The target was the antitermination protein, with this sequence: MRDIQMVLERWGAWAANNHEDVTWSSIAAGFKGLIPSKVKSRPQCCDDDAMIICGCMARLKKNNSDLHDLLVDYYVVGMTFMSLAGKHCCSDGYIGKRLQKAEGIIEGMLMALDIRLEMDIVVNNSN

The starting design was a 63-residue minibinder: MTPLEELERDVREEAADLNEVIEKLSQTLDEEERERLMEKKFLARGYLKGAQRDLYEYQKANQ

Computed backbone of the complex, before any changes:
């Protein structure tokens, strides 16, 4: 059993912590010594897990860009349900339902491909 | 559309999405909103690199 919300929270922290100074080719190594506190101290997944989740997210974006954008806004950007409802011109309740659908699609992709994440080790010792 | 043509289209679409985020950044003055757009830019770069890798691997496997 996988806690998809925990997975996406850690992935979102990974994306948020690495956006300024990490190119996918590691430009940050020469730059980090000069920029104060650019790395946010939040629990995040490892790079390998993040790449797997990004693959699922890219596929979701092609199939349903609205759900992709919702996951990014919620888990990476950290927008509230109220802010999301305003941005997407809908009710808070509708945002919650759409988030659950998007989460289920990502979980379904992981399940269908029998993907195992490094993050799953943290969850395995309780369920 | 062939698998090759689909992969080439994916690269073009991811590049276009990245350019859209860059354009939004040029139009955004609020520093907090700019920070959030930078997070989206990072992801868009990753999606583009992923599409480029997929295209490369397909071409390599079918050579």
């Amino acid at each position: 059993m996988r806690d998809i919300q925990m997975v996406l929270e850690r992935w979102g922290a990974w994306a948020a912590n690495n956006h300024e100074d990490v190119t996918w080719s590691s430009i940050a190594a020469g730059f980090k010594g000069l920029i104060p506190s650019k790395v946010k101290s939040r629990p995040q997944c490892c790079d390998d897990d993040a790449m797997i989740i990004c693959g699922c997210m890219a596929r979701l974006k092609k199939n349903n860009s609205d759900l992709h954008d919702l996951l990014v806004d919620y888990y990476v950007v950290g927008m509230t349900f109220m802010s999301l409802a305003g941005k997407h011109c809908c009710s808070d309740g509708y945002i919650g339902k759409r988030l659950q659908k998007a989460e289920g699609i990502i979980e379904g992709m992981l399940m269908a491909l029998d993907i195992r994440l490094e993050m799953d080790i943290v969850v395995n010792n309780s369920n | 559309m062939t698998p090759l043509e689909e992969l080439e289209r994916d690269v073009r679409e991811e590049a276009a999405d990245l350019n859209e985020v860059i354009e939004k950044l040029s139009q955004t003055l609020d520093e907090e909103e700019r920070e959030r757009l930078m997070e989206k830019k990072f992801l868009a770069r990753g999606y583009l690199k992923g599409a480029q890798r997929d295209l490369y691997e397909y071409q390599k496997a079918n050579q």

All structures here were modelled, so every effect on binding is a prediction and not a measurement.

The first variant carried E35A in the binder's second helix, where the glutamate only grazed target H19. It scored level with the starting design, which remained the running best. The alanine made no lasting contact with the target, suggesting that the glutamate had contributed little.

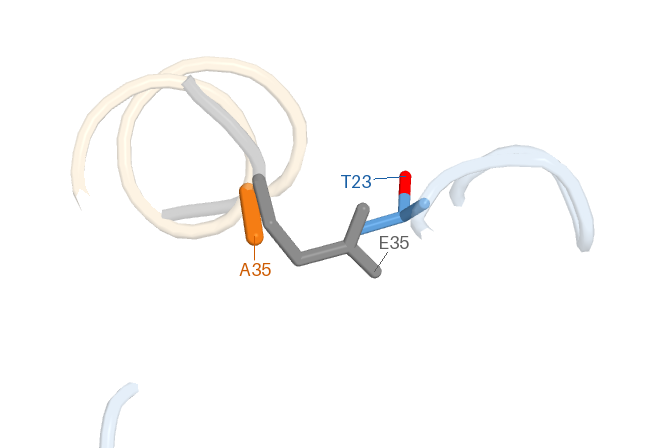
E35A near target T23, with the old binder laid onto the new pose, the old side chain in gray, the new one in orange and the target residue in blue. Only one of the repeated predictions is pictured each time, with dashes for its possible hydrogen bonds; the text follows the consensus of the predictions, so the two can differ.

E14D and D17L were made together in the first helix, where both original residues formed salt bridges with target K61. Predicted binding was far weaker, and the binder could not be placed reliably on the target. Aspartate has a shorter reach than glutamate and leucine has no charge, so the pair probably undermined the pairing with K61, although the two effects could not be separated.

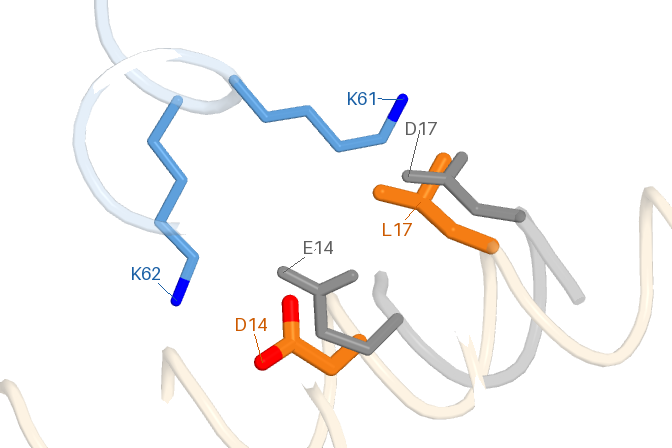
E14D and D17L with target K61 and K62.

In the second helix, E39A shortened a glutamate that lay against target A16, H19 and V76. This variant scored above the starting design and became the running best. Of those partners, the alanine stayed in close contact only with H19. A likely explanation was that a long, charged side chain suited this partly nonpolar spot less well than a methyl group did.

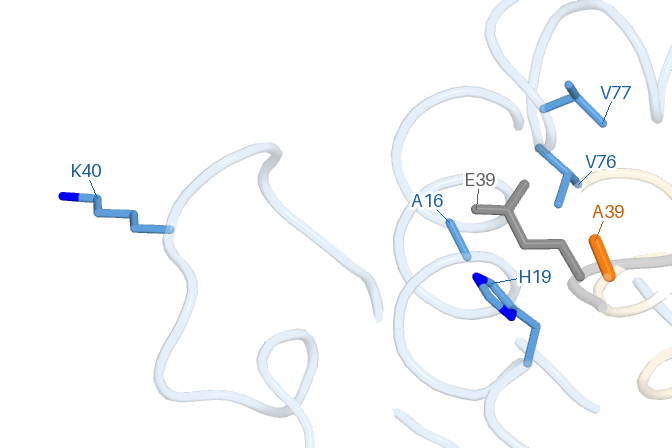
E39A with target A16, H19, K40, V76 and V77.

The replacement R45F changed a second-helix arginine that had no consistent partner on the target. Predicted binding was essentially unchanged, and the arginine was kept. The phenylalanine reached target W24, while binder E35 and A39 lost contacts with target H19, so the gain and the losses may have cancelled.

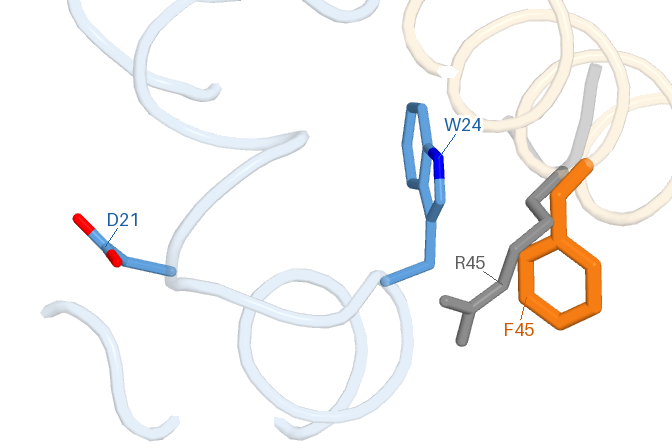
R45F with target D21 and W24.

One position along, G46I added a side chain where glycine had made no stable contact with the target. Predicted binding strengthened, and G46I joined E39A in the running best. The isoleucine settled against target W14, M51 and C54, probably covering a hydrophobic patch that glycine had left open. Removing a flexible glycine may also have steadied the helix.

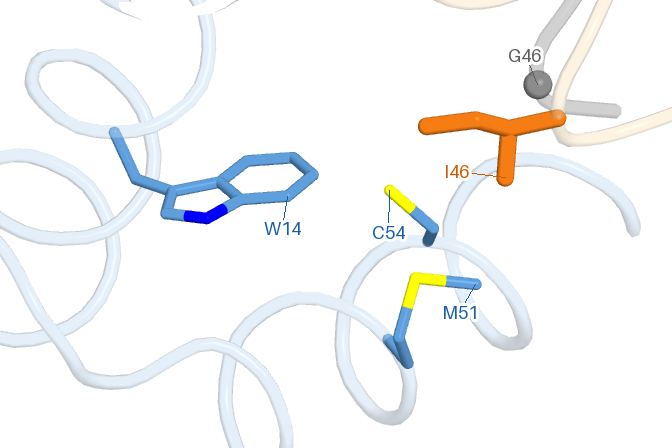
G46I with target W14, M51 and C54.

Y47F removed the hydroxyl from a second-helix tyrosine that rested on target C54, M57, A58, K61 and H68 and formed a hydrogen bond with H68. The variant scored far below the running best and was set aside. Phenylalanine touched the same residues but could not make the hydrogen bond, which pointed to the hydroxyl as important. Contacts also changed elsewhere, including the loss of a salt bridge between binder E13 and target K62.

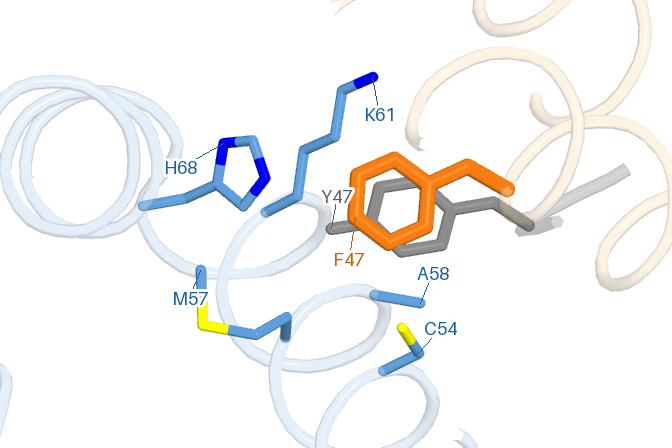
Y47F with target C54, M57, A58, K61 and H68.

The next variant combined E35R and R36N in the second helix. Binder E35 brushed target H19, while binder R36 touched target D73 and V77, formed a salt bridge with D73 and lay near the positive charge of target K87. The pair scored above the running best, and both replacements were carried forward.

In the shifted pose, R35 had no regular partner and N36 lay against target V77. Binder K40 exchanged a salt bridge with target D69 for one with D73 and met target V72, while binder L43 gained target A15. Relief of repulsion near K87 may have helped, but neither replacement could be credited alone.

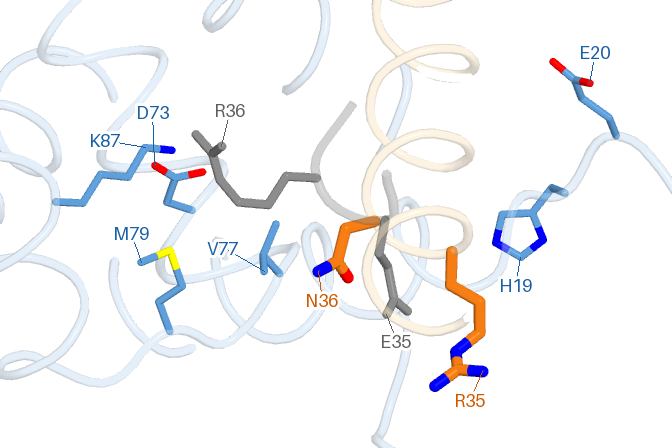
E35R and R36N with target H19, E20, D73, V77, M79 and K87.

F42L and L43Y altered the middle of the second helix. The phenylalanine had contacted target W14, A15, N18 and E20, and the leucine target W11, A15 and V72. Predicted binding became far weaker, and the pair was not kept. No dependable pose emerged. Leucine may have covered too little at position 42, or tyrosine may have been too bulky at 43.

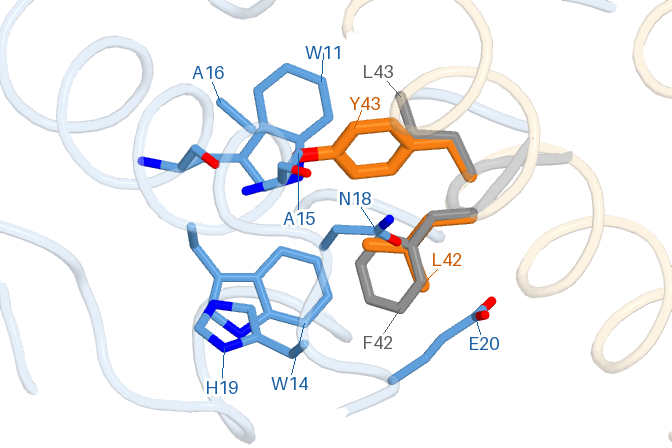
F42L and L43Y laid onto the earlier design's pose, with target W11, W14, A15, A16, N18, H19 and E20.

The same two binder residues, which shared target A15 as a neighbor, were then changed by F42Y and L43R. This variant scored far below the running best, and its position on the target was uncertain. Burying an arginine among nonpolar target residues would be costly, which offered a plausible cause, but the added hydroxyl at position 42 could also have contributed.

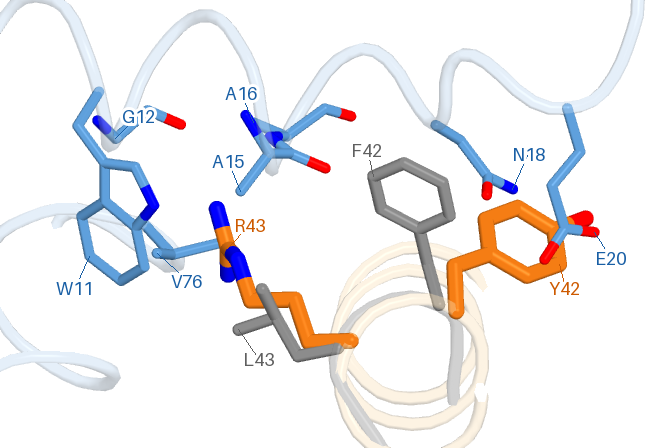
F42Y and L43R laid onto the earlier design's pose, with target W11, G12, A15, A16, N18, E20 and V76.

A39L enlarged an alanine that now only skimmed target A15, A16 and V76. Predicted binding was weaker, so alanine stayed. The leucine reached target H19, V72 and V76, but the pose moved, separating binder N36 from target V77 and binder K40 from target V72 and D73. The larger side chain seemed to gain its contacts at its neighbors' expense.

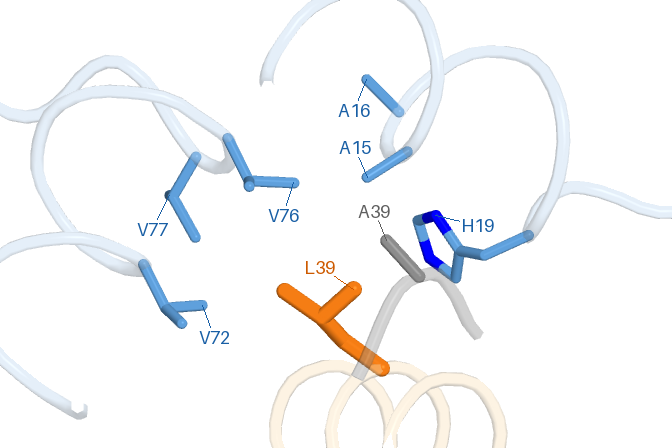
A39L with target A15, A16, H19, V72, V76 and V77.

Y47K put lysine in place of the tyrosine that lay against target M57, A58, K61 and H68 and hydrogen-bonded to H68. The result scored far below the running best, with no trustworthy placement of the binder. Lysine lacked the ring and would have brought a positive charge close to target K61, and both differences probably mattered.

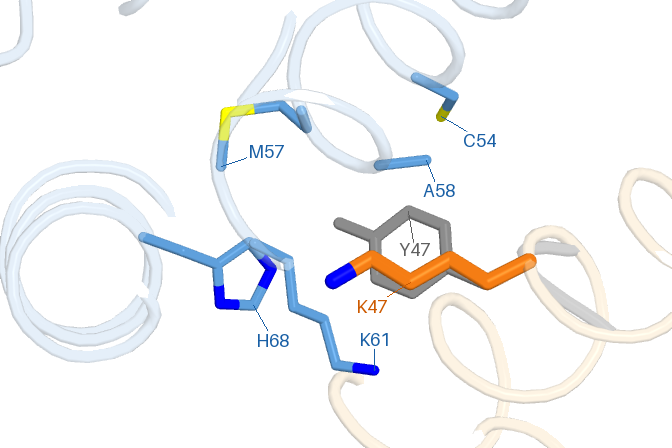
Y47K laid onto the earlier design's pose, with target C54, M57, A58, K61 and H68.

With I46H, histidine replaced the isoleucine covering target W14, M51 and C54. Predicted binding weakened, and isoleucine was retained. The histidine kept W14 and M51 but lost C54, which binder Y47 now touched. A flat, polar ring was probably a poorer match for this hydrophobic patch than a branched hydrocarbon.

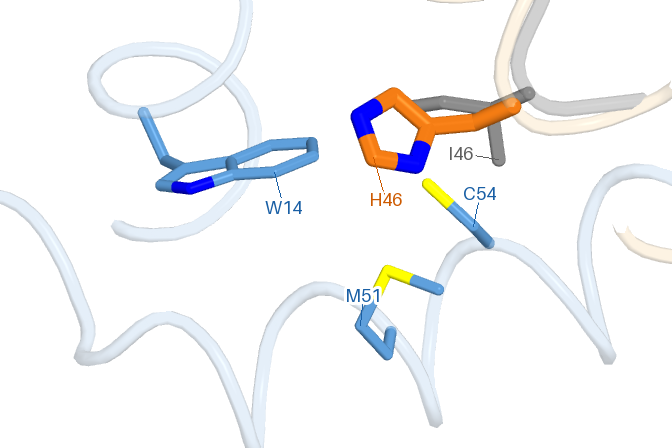
I46H with target W14, M51 and C54.

Back in the first helix, D10N neutralized an aspartate that formed a salt bridge with target K62. The variant scored about the same as the running best and was not adopted. The asparagine made only slight contact with K62, but binder E13 and E14 both formed salt bridges with that lysine, apparently making up for the missing charge.

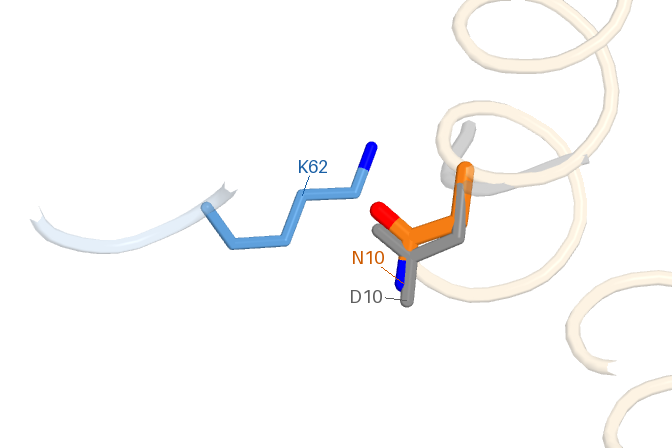
D10N with target K62.

N36A was then paired with Y47K. The asparagine had touched target V77, and the tyrosine target M57, A58, K61 and H68. Predicted binding was far weaker than for the running best, and the modelled pose was too uncertain to interpret. Y47K alone had caused a similar fall, so the result revealed little about alanine at position 36.

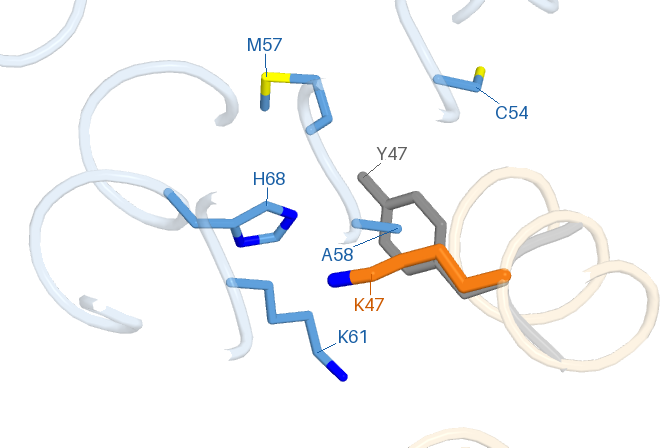
Y47K from the variant that also carried N36A, laid onto the earlier design's pose, with target C54, M57, A58, K61 and H68.

K40T replaced a second-helix lysine that leaned on target V72 and formed a salt bridge with target D73, close to the like charge of target K87. It scored below the running best. Threonine held no persistent contact with the target, suggesting that the lysine's reach and its pairing with D73 outweighed any repulsion from K87.

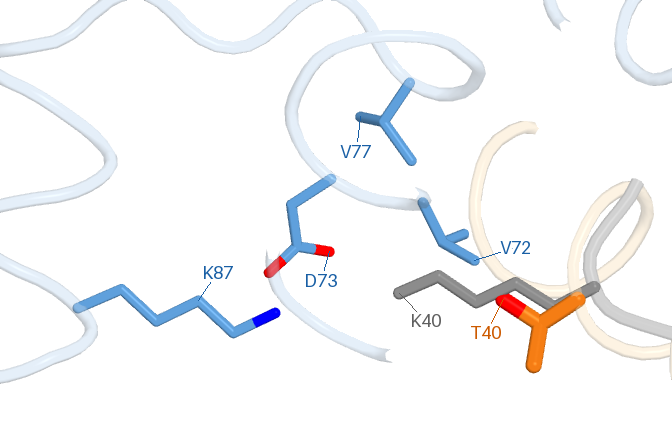
K40T with target V72, D73, V77 and K87.

N36W introduced a large aromatic side chain where asparagine had rested on target V77. The variant scored far below the running best. Tryptophan kept the V77 contact and formed a hydrogen bond with target D73, but binder K40 lost both its salt bridge to D73 and its contact with target V72. The bulky ring may have displaced a more valuable interaction than it supplied.

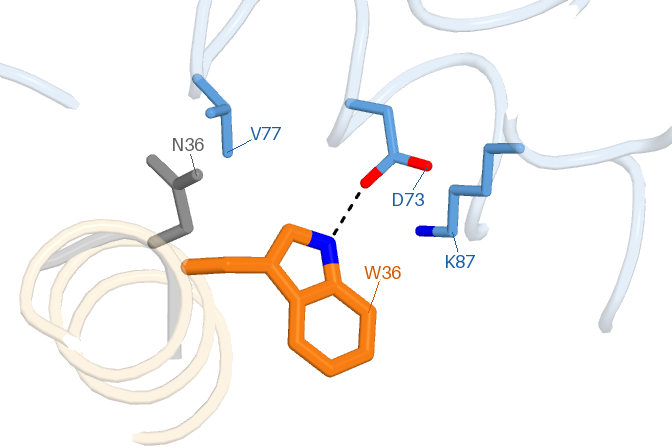
N36W with target D73, V77 and K87.

A39V placed valine where alanine lightly touched target A15, A16 and V76. Predicted binding was far weaker, and alanine again stayed. The valine met target H19 and V76 in a shifted pose, in which binder K40 lost target V72 and binder L43 lost target A15. Size alone could not explain the result, because the larger leucine had cost less. Valine's branching next to the backbone may have suited both the tight space and the helix poorly.

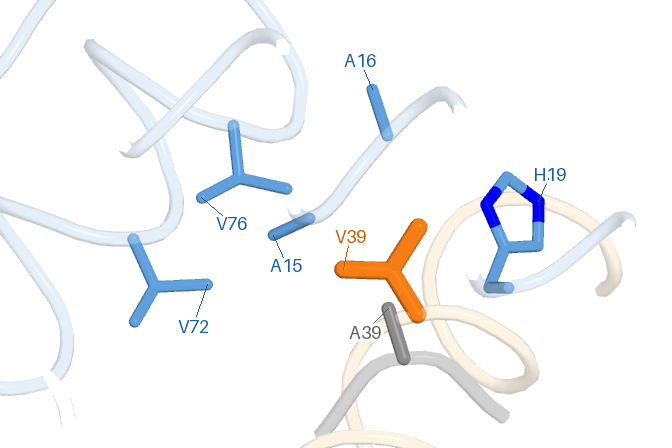
A39V with target A15, A16, H19, V72 and V76.

In the first helix, E14P substituted proline for a glutamate that formed a salt bridge with target K61. This variant scored below the running best. Proline found no lasting partner on the target. The lost charge pair was a likely cause, although proline also lacks the backbone hydrogen needed for regular helical hydrogen bonding.

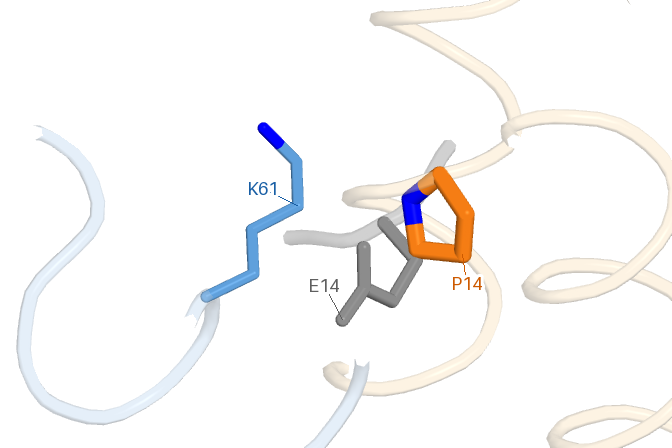
E14P with target K61.

Y47E exchanged the tyrosine lying against target M57, A58, K61 and H68 for glutamate. Predicted binding was weaker, and tyrosine was kept. The glutamate formed a salt bridge with K61 and preserved a hydrogen bond to H68, but the ring's packing was gone. These polar contacts may explain why the penalty was smaller than with phenylalanine or lysine.

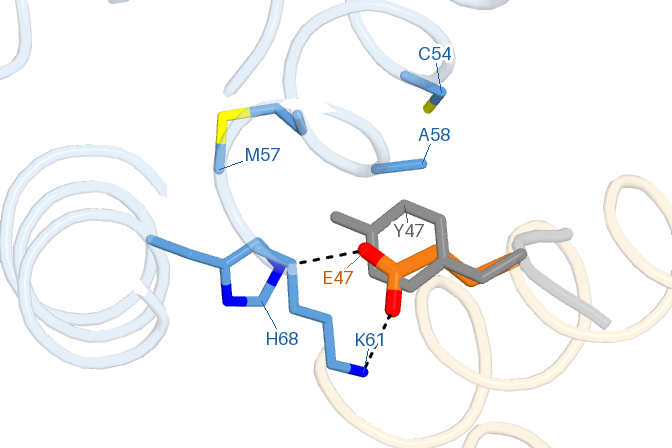
Y47E with target C54, M57, A58, K61 and H68.

The best design overall carried E35R, R36N, E39A and G46I. It scored far above the starting design, and its interface was predicted with confidence.

Its sequence was: MTPLEELERDVREEAADLNEVIEKLSQTLDEEERRNLMAKKFLARIYLKGAQRDLYEYQKANQ

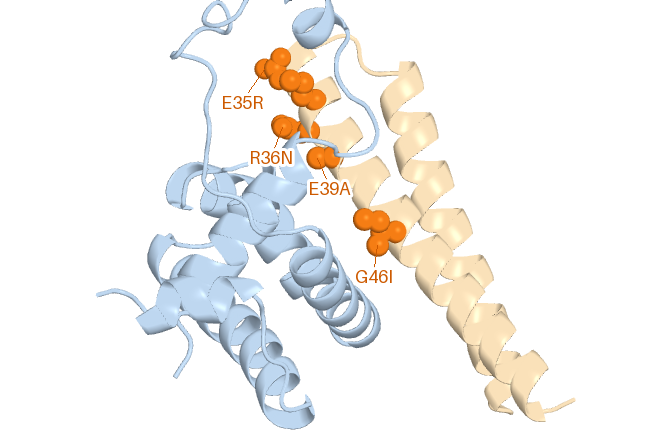
The whole final complex, with the target in pale blue, the binder in pale orange and the side chains that differ from the start as orange spheres.

The predictions favored a binder whose second helix presented a hydrophobic face: F42 against target W14 and A15, L43 against target W11, A15 and V72, and a nonpolar side chain such as isoleucine at 46 over target W14, M51 and C54. Position 47 was best served by tyrosine, which supplied both ring packing and a hydrogen bond to target H68. Nearby, the preferred arrangement was a small alanine at 39, a lysine at 40 reaching target D73, and a compact asparagine at 36, whose benefit was seen only together with R35. On the first helix, acidic residues at 14 and 17 paired with target K61, while the charge at 10 appeared dispensable when neighboring glutamates could reach target K62.

The predictions argued against anything larger than alanine at 39, tryptophan at 36, a short side chain at 40, glycine or histidine at 46, proline at 14 and every replacement tried for Y47. They also disfavored the paired replacements at 14 and 17 and at 42 and 43. Added bulk helped at position 46, where there appeared to be room for it, and was penalized where it cost neighboring residues their contacts.